Interface changes in an antibody Fv directed at a Marinicella DUF1820 family protein

Target, a DUF1820 family protein from Marinicella: MKTKSLYRINYITNADVYELYAQSVSSQDMLGFITLSDLLFEVNTQVVIDPVEERLKTEFEGVKTLHIPLHNVLKIEEVEQKQSCKIKALKAHNNITTLSPQPGTKP

Starting Fv: VH: EVQLVQSGAEVKKPGESLKISCKASGYTFTDYLIGWVRQMPGKGLEWMGIIDPYTSTTRYSPSFQGQVTISADKSISTAYLQWSSLKASDTAMYYCARSPLKRPAFDYWGQGTLVTVSS VL: DIQMTQSPSSLSASVGDRVTITCQASQDIIDYLNWYQQKPGKAPKLLIYDADSLQTGVPSRFSGSGSGTDFTLTISSLQPEDIATYYCQQSDGSAPWTFGQGTKVEIK

The predicted pose of the binder on its target:
Amino acid sequence: MKTKSLYRINYITNADVYELYAQSVSSQDMLGFITLSDLLFEVNTQVVIDPVEERLKTEFEGVKTLHIPLHNVLKIEEVEQKQSCKIKALKAHNNITTLSPQPGTKP
Amino acid sequence: EVQLVQSGAEVKKPGESLKISCKASGYTFTDYLIGWVRQMPGKGLEWMGIIDPYTSTTRYSPSFQGQVTISADKSISTAYLQWSSLKASDTAMYYCARSPLKRPAFDYWGQGTLVTVSS
Amino acid sequence: DIQMTQSPSSLSASVGDRVTITCQASQDIIDYLNWYQQKPGKAPKLLIYDADSLQTGVPSRFSGSGSGTDFTLTISSLQPEDIATYYCQQSDGSAPWTFGQGTKVEIK
Repeated sequence: MKTKSLYRINYITNADVYELYAQSVSSQDMLGFITLSDLLFEVNTQVVIDPVEERLKTEFEGVKTLHIPLHNVLKIEEVEQKQSCKIKALKAHNNITTLSPQPGTKP
Repeated sequence: EVQLVQSGAEVKKPGESLKISCKASGYTFTDYLIGWVRQMPGKGLEWMGIIDPYTSTTRYSPSFQGQVTISADKSISTAYLQWSSLKASDTAMYYCARSPLKRPAFDYWGQGTLVTVSS
Repeated sequence: DIQMTQSPSSLSASVGDRVTITCQASQDIIDYLNWYQQKPGKAPKLLIYDADSLQTGVPSRFSGSGSGTDFTLTISSLQPEDIATYYCQQSDGSAPWTFGQGTKVEIK
């Protein structure tokens, strides 16, 4: 029985780094964007309730597909197991790949 | 000014119930997680669990799962830790502390609530 | 679960000495590592978050370093008010958060 691919995507939005999991990733749906489908917010082996992941699940409730501007994508990994989705505020001095550093966060 | 003010010290007997509180002020209560930390006399810090007051989602340390209940009332910016039946081994200092959602670390702590359970 | 092991369990040093405390995680926690100071009779206080970021209001003699499994807290010049127990703590969302056992720092 074939299993679906599992992708881990890291991207920047609003000075935060999001780490999400999706079963489908495409560059063909919208020019200049990466498209995510079938977002996952639960671990496969046991229900472990994580407050951050629950906040993200609420944020993306009703989102069928997510289109991310290509220049905001940090990396895309094909992985075997889902971990908890994460969100972390971007550090100002680690913004070498950031197009627009946030005001008031510069060293 | 961020403050976490905990309820006063408690002296209880084994088998009694207890609910202690942690009242937050100086920030938007639902923007931060609240955690509970136990410190037994002369011992180190033990993470008991956290709650997200916005979603009411709780996560417990395996050592404390089923032993305590963590809750929050966002209308009065207050988090709670409660036992249905105290044991002598529950004698300890209990701290509440808040954590930013996007930067997980306990950045502000309550003053602690000493719970003494004596037979 | 992730075990956090601190070294040493205690130390004694002179005012002005450079003090180093280490913390080892049983698995990779990237930079989800925090340091706390607890003075006798007081609540803990956050010193360092994200392994190397100094909390607001904490003296610059405190610094953190490391990533992955090995982390260090450094006090560049120990002061009398630095007498305390220091704890590392991992906050990786994939597992229950855990504290190290603590390092007691005293002045000779």

Numbering is sequential along each chain. Binder residues are marked VH or VL, and unmarked residues belong to the target. All structures and binding outcomes are computed predictions, with none measured in the laboratory.

The site has two main parts. A loop and helix spanning Val48 to Arg55 present hydrophobic and charged side chains, chiefly to CDR-H2. A strand and following loop carry Lys86, Lys88 and Lys91, which pair with VL aspartates. CDR-H3 reaches both parts, as well as Asp16.

1. The predicted outcome of VH R59M + VL G93N for target engagement is an improvement. VH Met59 keeps the arginine's contact with Pro51 but gives up its wider loop packing and its salt bridge to Asp50. VL Asn93, replacing a glycine that only grazes the target, packs against Asp50 and Val52 and hydrogen-bonds to Asp50 and the Cys85 backbone. These additions may outweigh the lost bridge, although neither change is tested alone. This variant becomes the working design.

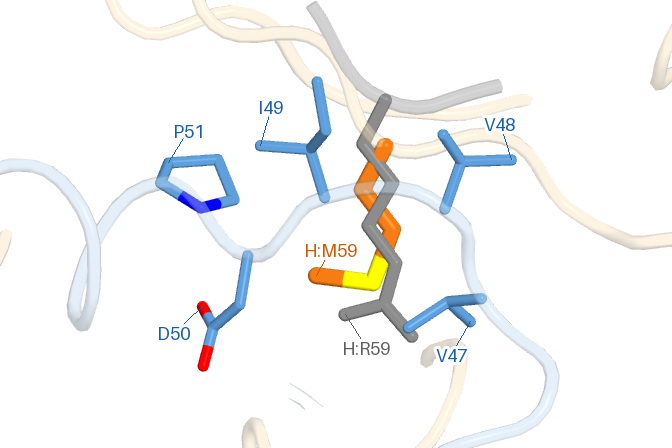
VH R59M is shown with the old side chain in gray, the new one in orange, and target residues Val47 to Pro51 in blue. Only one of the repeated predictions is pictured each time, with dashes for its possible hydrogen bonds; the discussion ignores those that don't recur across predictions.

2. The computed effect of VH K102D on binding, judged against the working design, is an improvement. Both residues pack against Asp16, Ile87, Lys88 and Ala89 and share a backbone hydrogen bond with Ala89. However, a salt bridge to Asp16 becomes a close pairing of like charges, and VH Leu101 loses Val52. The contacts do not explain the gain, though aspartate may better suit the lysine-rich strand. The change is carried forward.

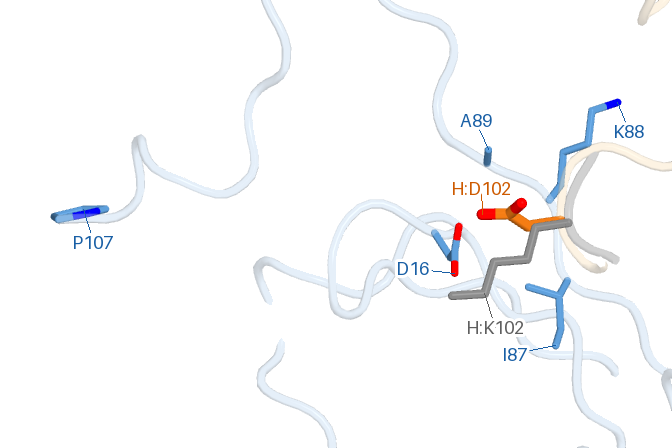
VH K102D is shown with target Asp16, Ile87, Lys88 and Ala89.

3. Relative to the working design, VH L101A + VL D92E is predicted to strongly disfavor complex formation. VH Ala101 still touches Arg55 and VL Glu92 still bridges to Lys86, while VL Asn93 loses Val52. So little is lost that the contacts hardly account for the drop. Reduced hydrophobic bulk and a longer acid are both possible causes.

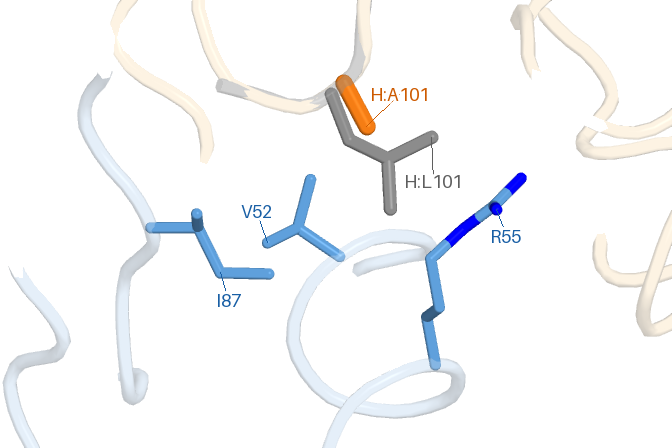
VH L101A is shown with target Val52, Arg55 and Ile87.

4. The modelled outcome of VH T30V + T58V + D102E + R103Y for target engagement is a large loss. The valines preserve the threonines' contacts, a backbone hydrogen bond to Arg55 and a marginal touch on Ile49, respectively. VH Glu102 stops packing against Asp16 while staying near its charge, and VH Tyr103 only brushes Ala89, where arginine packs. Val52 trades VL Asn93 for VH Leu101, and VH Thr55 leaves Arg55. A looser CDR-H3 fit is plausible, but no change is isolated.

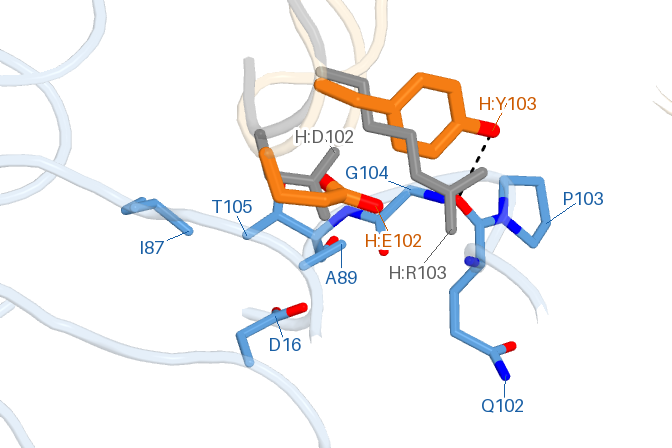
VH D102E + R103Y is shown with target Asp16, Ile87, Ala89 and Gln102 to Thr105.

5. The expected effect of VH L101E + VL N93M on binding is a large reduction. In the working design, VH Leu101 rests against Arg55 and VL Asn93 against Val52. The variant puts a charge in place of a hydrophobic group and removes a polar amide. It cannot be placed reliably on the target, so its contacts are unknown.

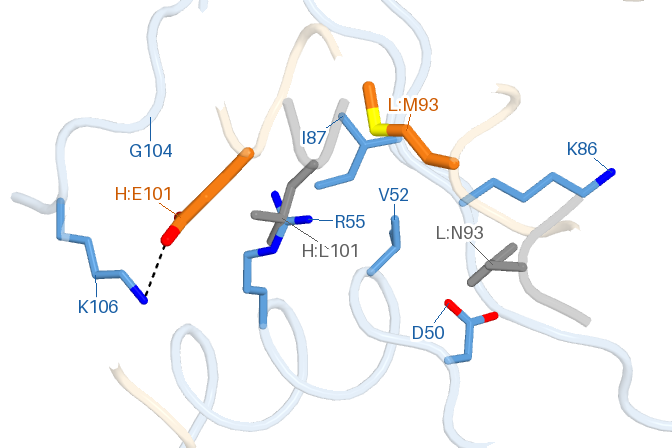
VH L101E + VL N93M is shown with target Asp50, Val52, Arg55, Lys86 and Ile87.

6. Relative to the working design, VH L101D is computed to strongly disfavor complex formation. The aspartate keeps contact with Arg55 and adds a salt bridge to it. Yet the Fv shifts, separating VH Tyr54 from Arg55 and VL Tyr32 from Lys86. A new ion pair apparently cannot replace nonpolar packing here, perhaps because burying a carboxylate is costly.

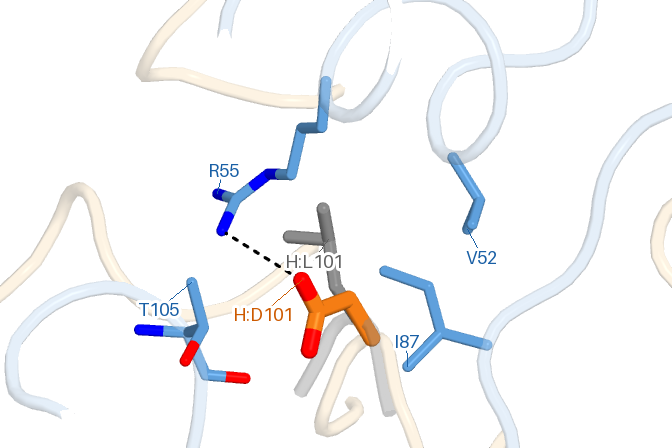
VH L101D is shown with target Val52, Arg55 and Ile87.

7. For target engagement, the predicted outcome of VH Y54K + M59R + D102S + VL N93D is a large loss. VH Lys54 packs against Arg55 as the tyrosine does, but brings a like charge. VH Ser102 loses Asp16, and VL Asp93 loses Val52 without finding a stable partner. The Fv shifts, and new contacts, including a hydrogen bond from VH Arg59 to the Ile49 backbone, do not compensate. Repulsion at Arg55 is one of several possible causes.

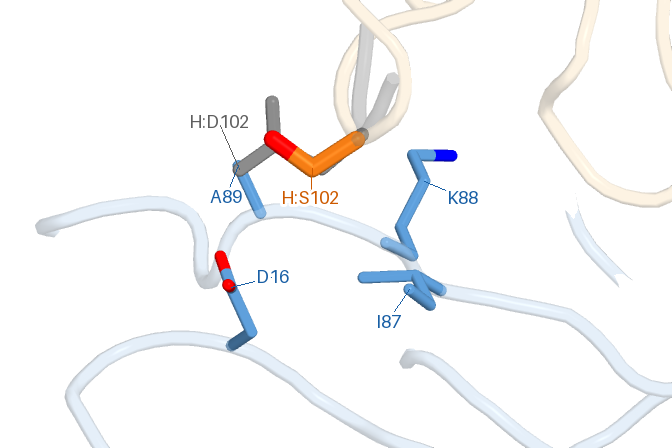
VH D102S is shown with target Asp16, Ile87, Lys88 and Ala89.

8. The modelled effect of VH T55I on binding, judged against the working design, is a reduction. The CDR-H2 threonine lies against Arg55, whereas isoleucine meets Glu54 instead. The smaller, polar side chain may fit this charged stretch of helix better, and it is retained.

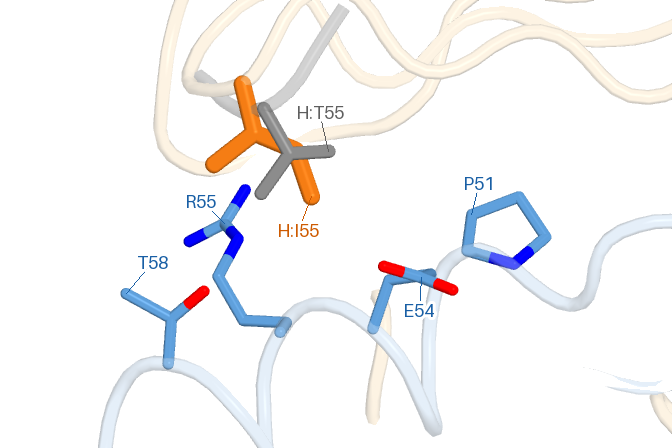
VH T55I is shown with target Pro51, Glu54, Arg55 and Thr58.

9. Relative to the working design, VH Y54L + T57V + M59R + L101M is predicted to favor complex formation. VH Leu54 keeps the contact with Arg55, and VH Val57 those with Pro51 and Glu54. VH Arg59 gives up Pro51 but restores the Asp50 salt bridge, while the flexible VH Met101 reaches Val52 as well as Arg55. VL Asn93 and VL Ser94 gain hydrogen bonds to Lys86, although the former leaves Val52 and VH Thr55 leaves Arg55. Nonpolar coverage of the helix and the added polar bonds may both help. All four changes enter the working design, with their individual shares unknown.

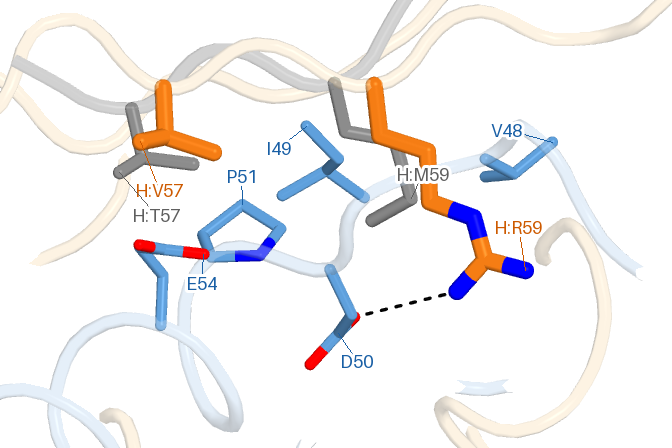
VH T57V + M59R is shown with target Val48 to Pro51 and Glu54.

10. The computed outcome of VL D92P for target engagement is a large loss. Proline removes the salt bridge to Lys86 and makes no lasting contact of its own. VL Asp50 also loses its bridge to Lys88 and backbone hydrogen bond to Lys91, and VL Asn93 its bond to target Asp50. Both the missing charge and a constrained CDR-L3 backbone could contribute.

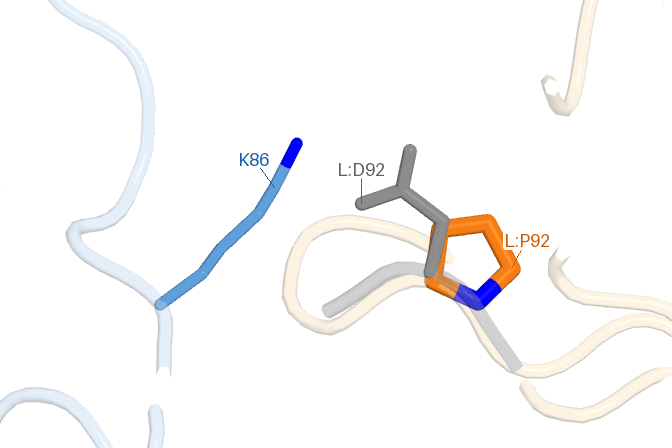
VL D92P is shown with target Lys86.

11. The predicted effect of VH D52E on binding is a large reduction. VH Asp52 forms a salt bridge with Arg55, and although glutamate keeps the charge, no dependable arrangement of the complex emerges. This suggests that the position has little room for an extra methylene.

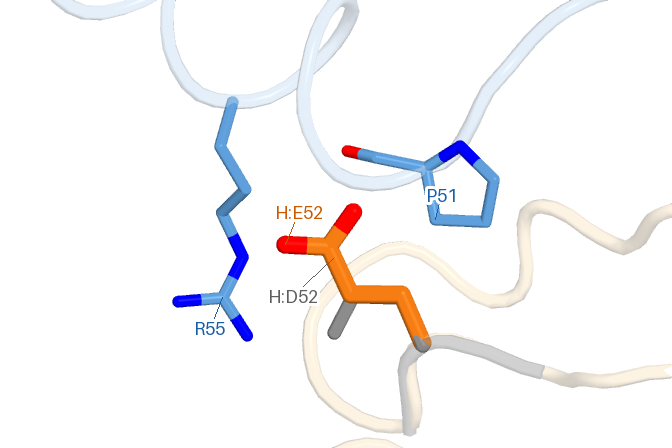
VH D52E is laid onto the working design's pose, with target Pro51 and Arg55.

12. Relative to the working design, VH D102L + VL D31W is expected to strongly disfavor complex formation. Hydrophobic residues replace two acids facing the basic segment, including VL Asp31, which bridges to Lys88 and Lys91. Weaker charge complementarity is a reasonable inference, but the variant's placement is too uncertain to assign new contacts.

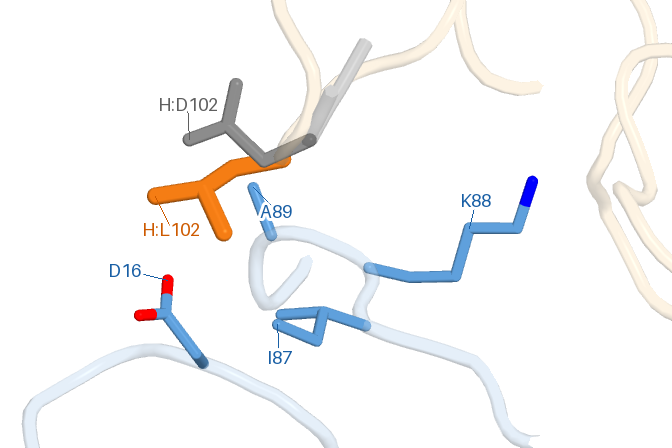
VH D102L is shown with target Asp16, Ile87, Lys88 and Ala89.

13. The modelled outcome of VH D52Y for target engagement is a large loss. The bulky, neutral tyrosine cannot reproduce the salt bridge to Arg55, and the binding geometry is unresolved. Together with variant 11, this suggests that both the size and the charge of aspartate matter.

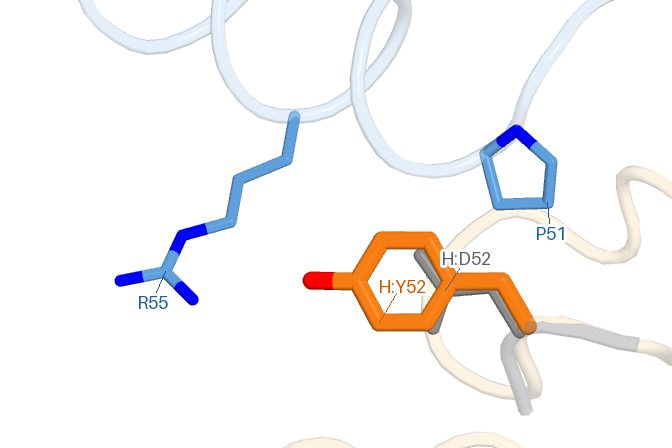
VH D52Y is shown with target Pro51 and Arg55.

14. The computed effect of VH L54F + R59Q + D102H + VL N93Q on binding is a large reduction. VH Phe54 stays against Arg55, and VH Gln59 exchanges Val48 and the Asp50 salt bridge for Pro51. VH His102 hydrogen-bonds to Asp16 but leaves Lys88. VL Gln93 packs against Lys86 without the asparagine's hydrogen bond to it, while VL Ser94 loses its bond to that lysine and VL Tyr32 its packing. These losses may outweigh the relief of repulsion at Asp16.

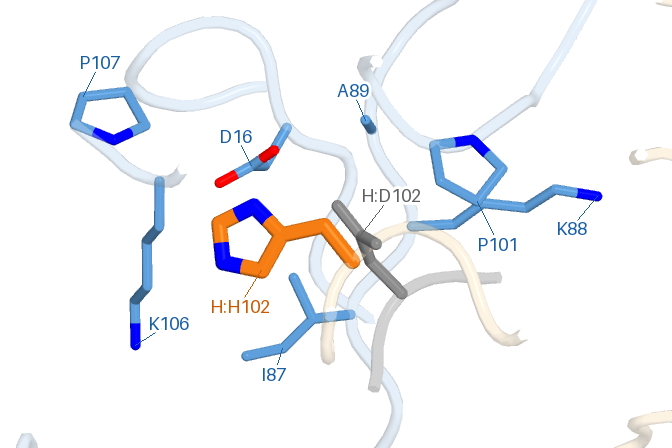
VH D102H is shown with target Asp16, Ile87, Lys88 and Ala89.

15. Relative to the working design, VH L33S + V57K + D102P + VL S94A is predicted to strongly disfavor complex formation. No trustworthy complex is obtained, so explanations rest on the old contacts. VH Leu33 only skims Pro51 and Val52, whereas VH Val57 packs against Pro51 and Glu54. Proline lacks an amide hydrogen and could disrupt backbone pairing with Ala89, and alanine removes the hydroxyl of VL Ser94, a residue bonded to Ser84 and Lys86.

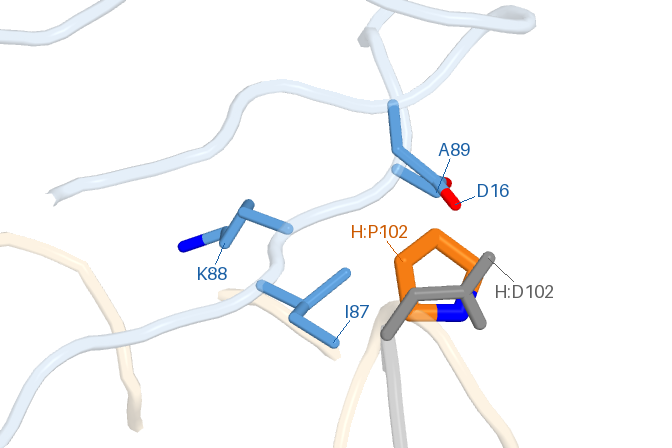
VH D102P is laid onto the working design's pose, with target Asp16, Ile87, Lys88 and Ala89.

The best design is variant 9, whose predicted binding is far better than that of the start. It carries VH Y54L + T57V + L101M + K102D + VL G93N, with VH Arg59 restored, and its interface is modelled with confidence.

Final Fv: VH: EVQLVQSGAEVKKPGESLKISCKASGYTFTDYLIGWVRQMPGKGLEWMGIIDPLTSVTRYSPSFQGQVTISADKSISTAYLQWSSLKASDTAMYYCARSPMDRPAFDYWGQGTLVTVSS VL: DIQMTQSPSSLSASVGDRVTITCQASQDIIDYLNWYQQKPGKAPKLLIYDADSLQTGVPSRFSGSGSGTDFTLTISSLQPEDIATYYCQQSDNSAPWTFGQGTKVEIK

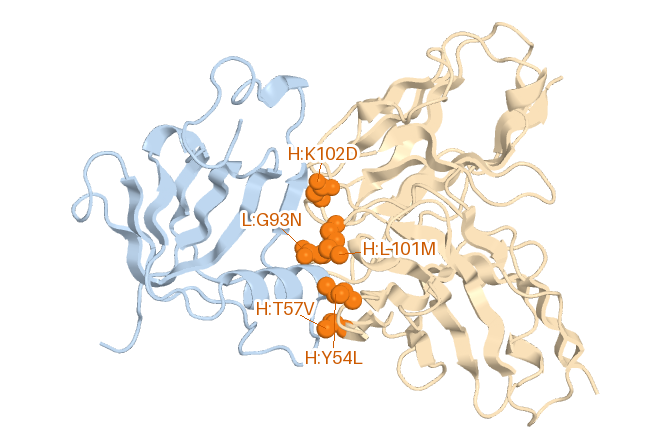
The final complex is shown with the target in pale blue, the binder in pale orange, and side chains that differ from the start as orange spheres.

At the target's helix, the predictions favor a short acid, VH Asp52, paired with Arg55. Around it, the best combination has nonpolar VH Leu54, VH Val57 and VH Met101 covering Pro51, Val52, Glu54 and Arg55. VH Arg59 bridges to target Asp50, although methionine there also appears in an improved variant.

Along the basic segment, the favored design keeps VL Asp31, VL Asp50, VL Asp52 and VL Asp92 facing the lysines, with small hydrogen-bonding residues at VL positions 93 and 94. VH position 102 pairs with the Ala89 backbone and does better as aspartate than as lysine, despite nearby Asp16.

Single changes argue against enlarging VH Asp52 and against isoleucine at VH position 55, aspartate at VH position 101 and proline at VL position 92. Combined changes caution, less directly, against placing positive charge beside Arg55 or removing acids near the lysines. An added salt bridge does not by itself ensure better predicted binding.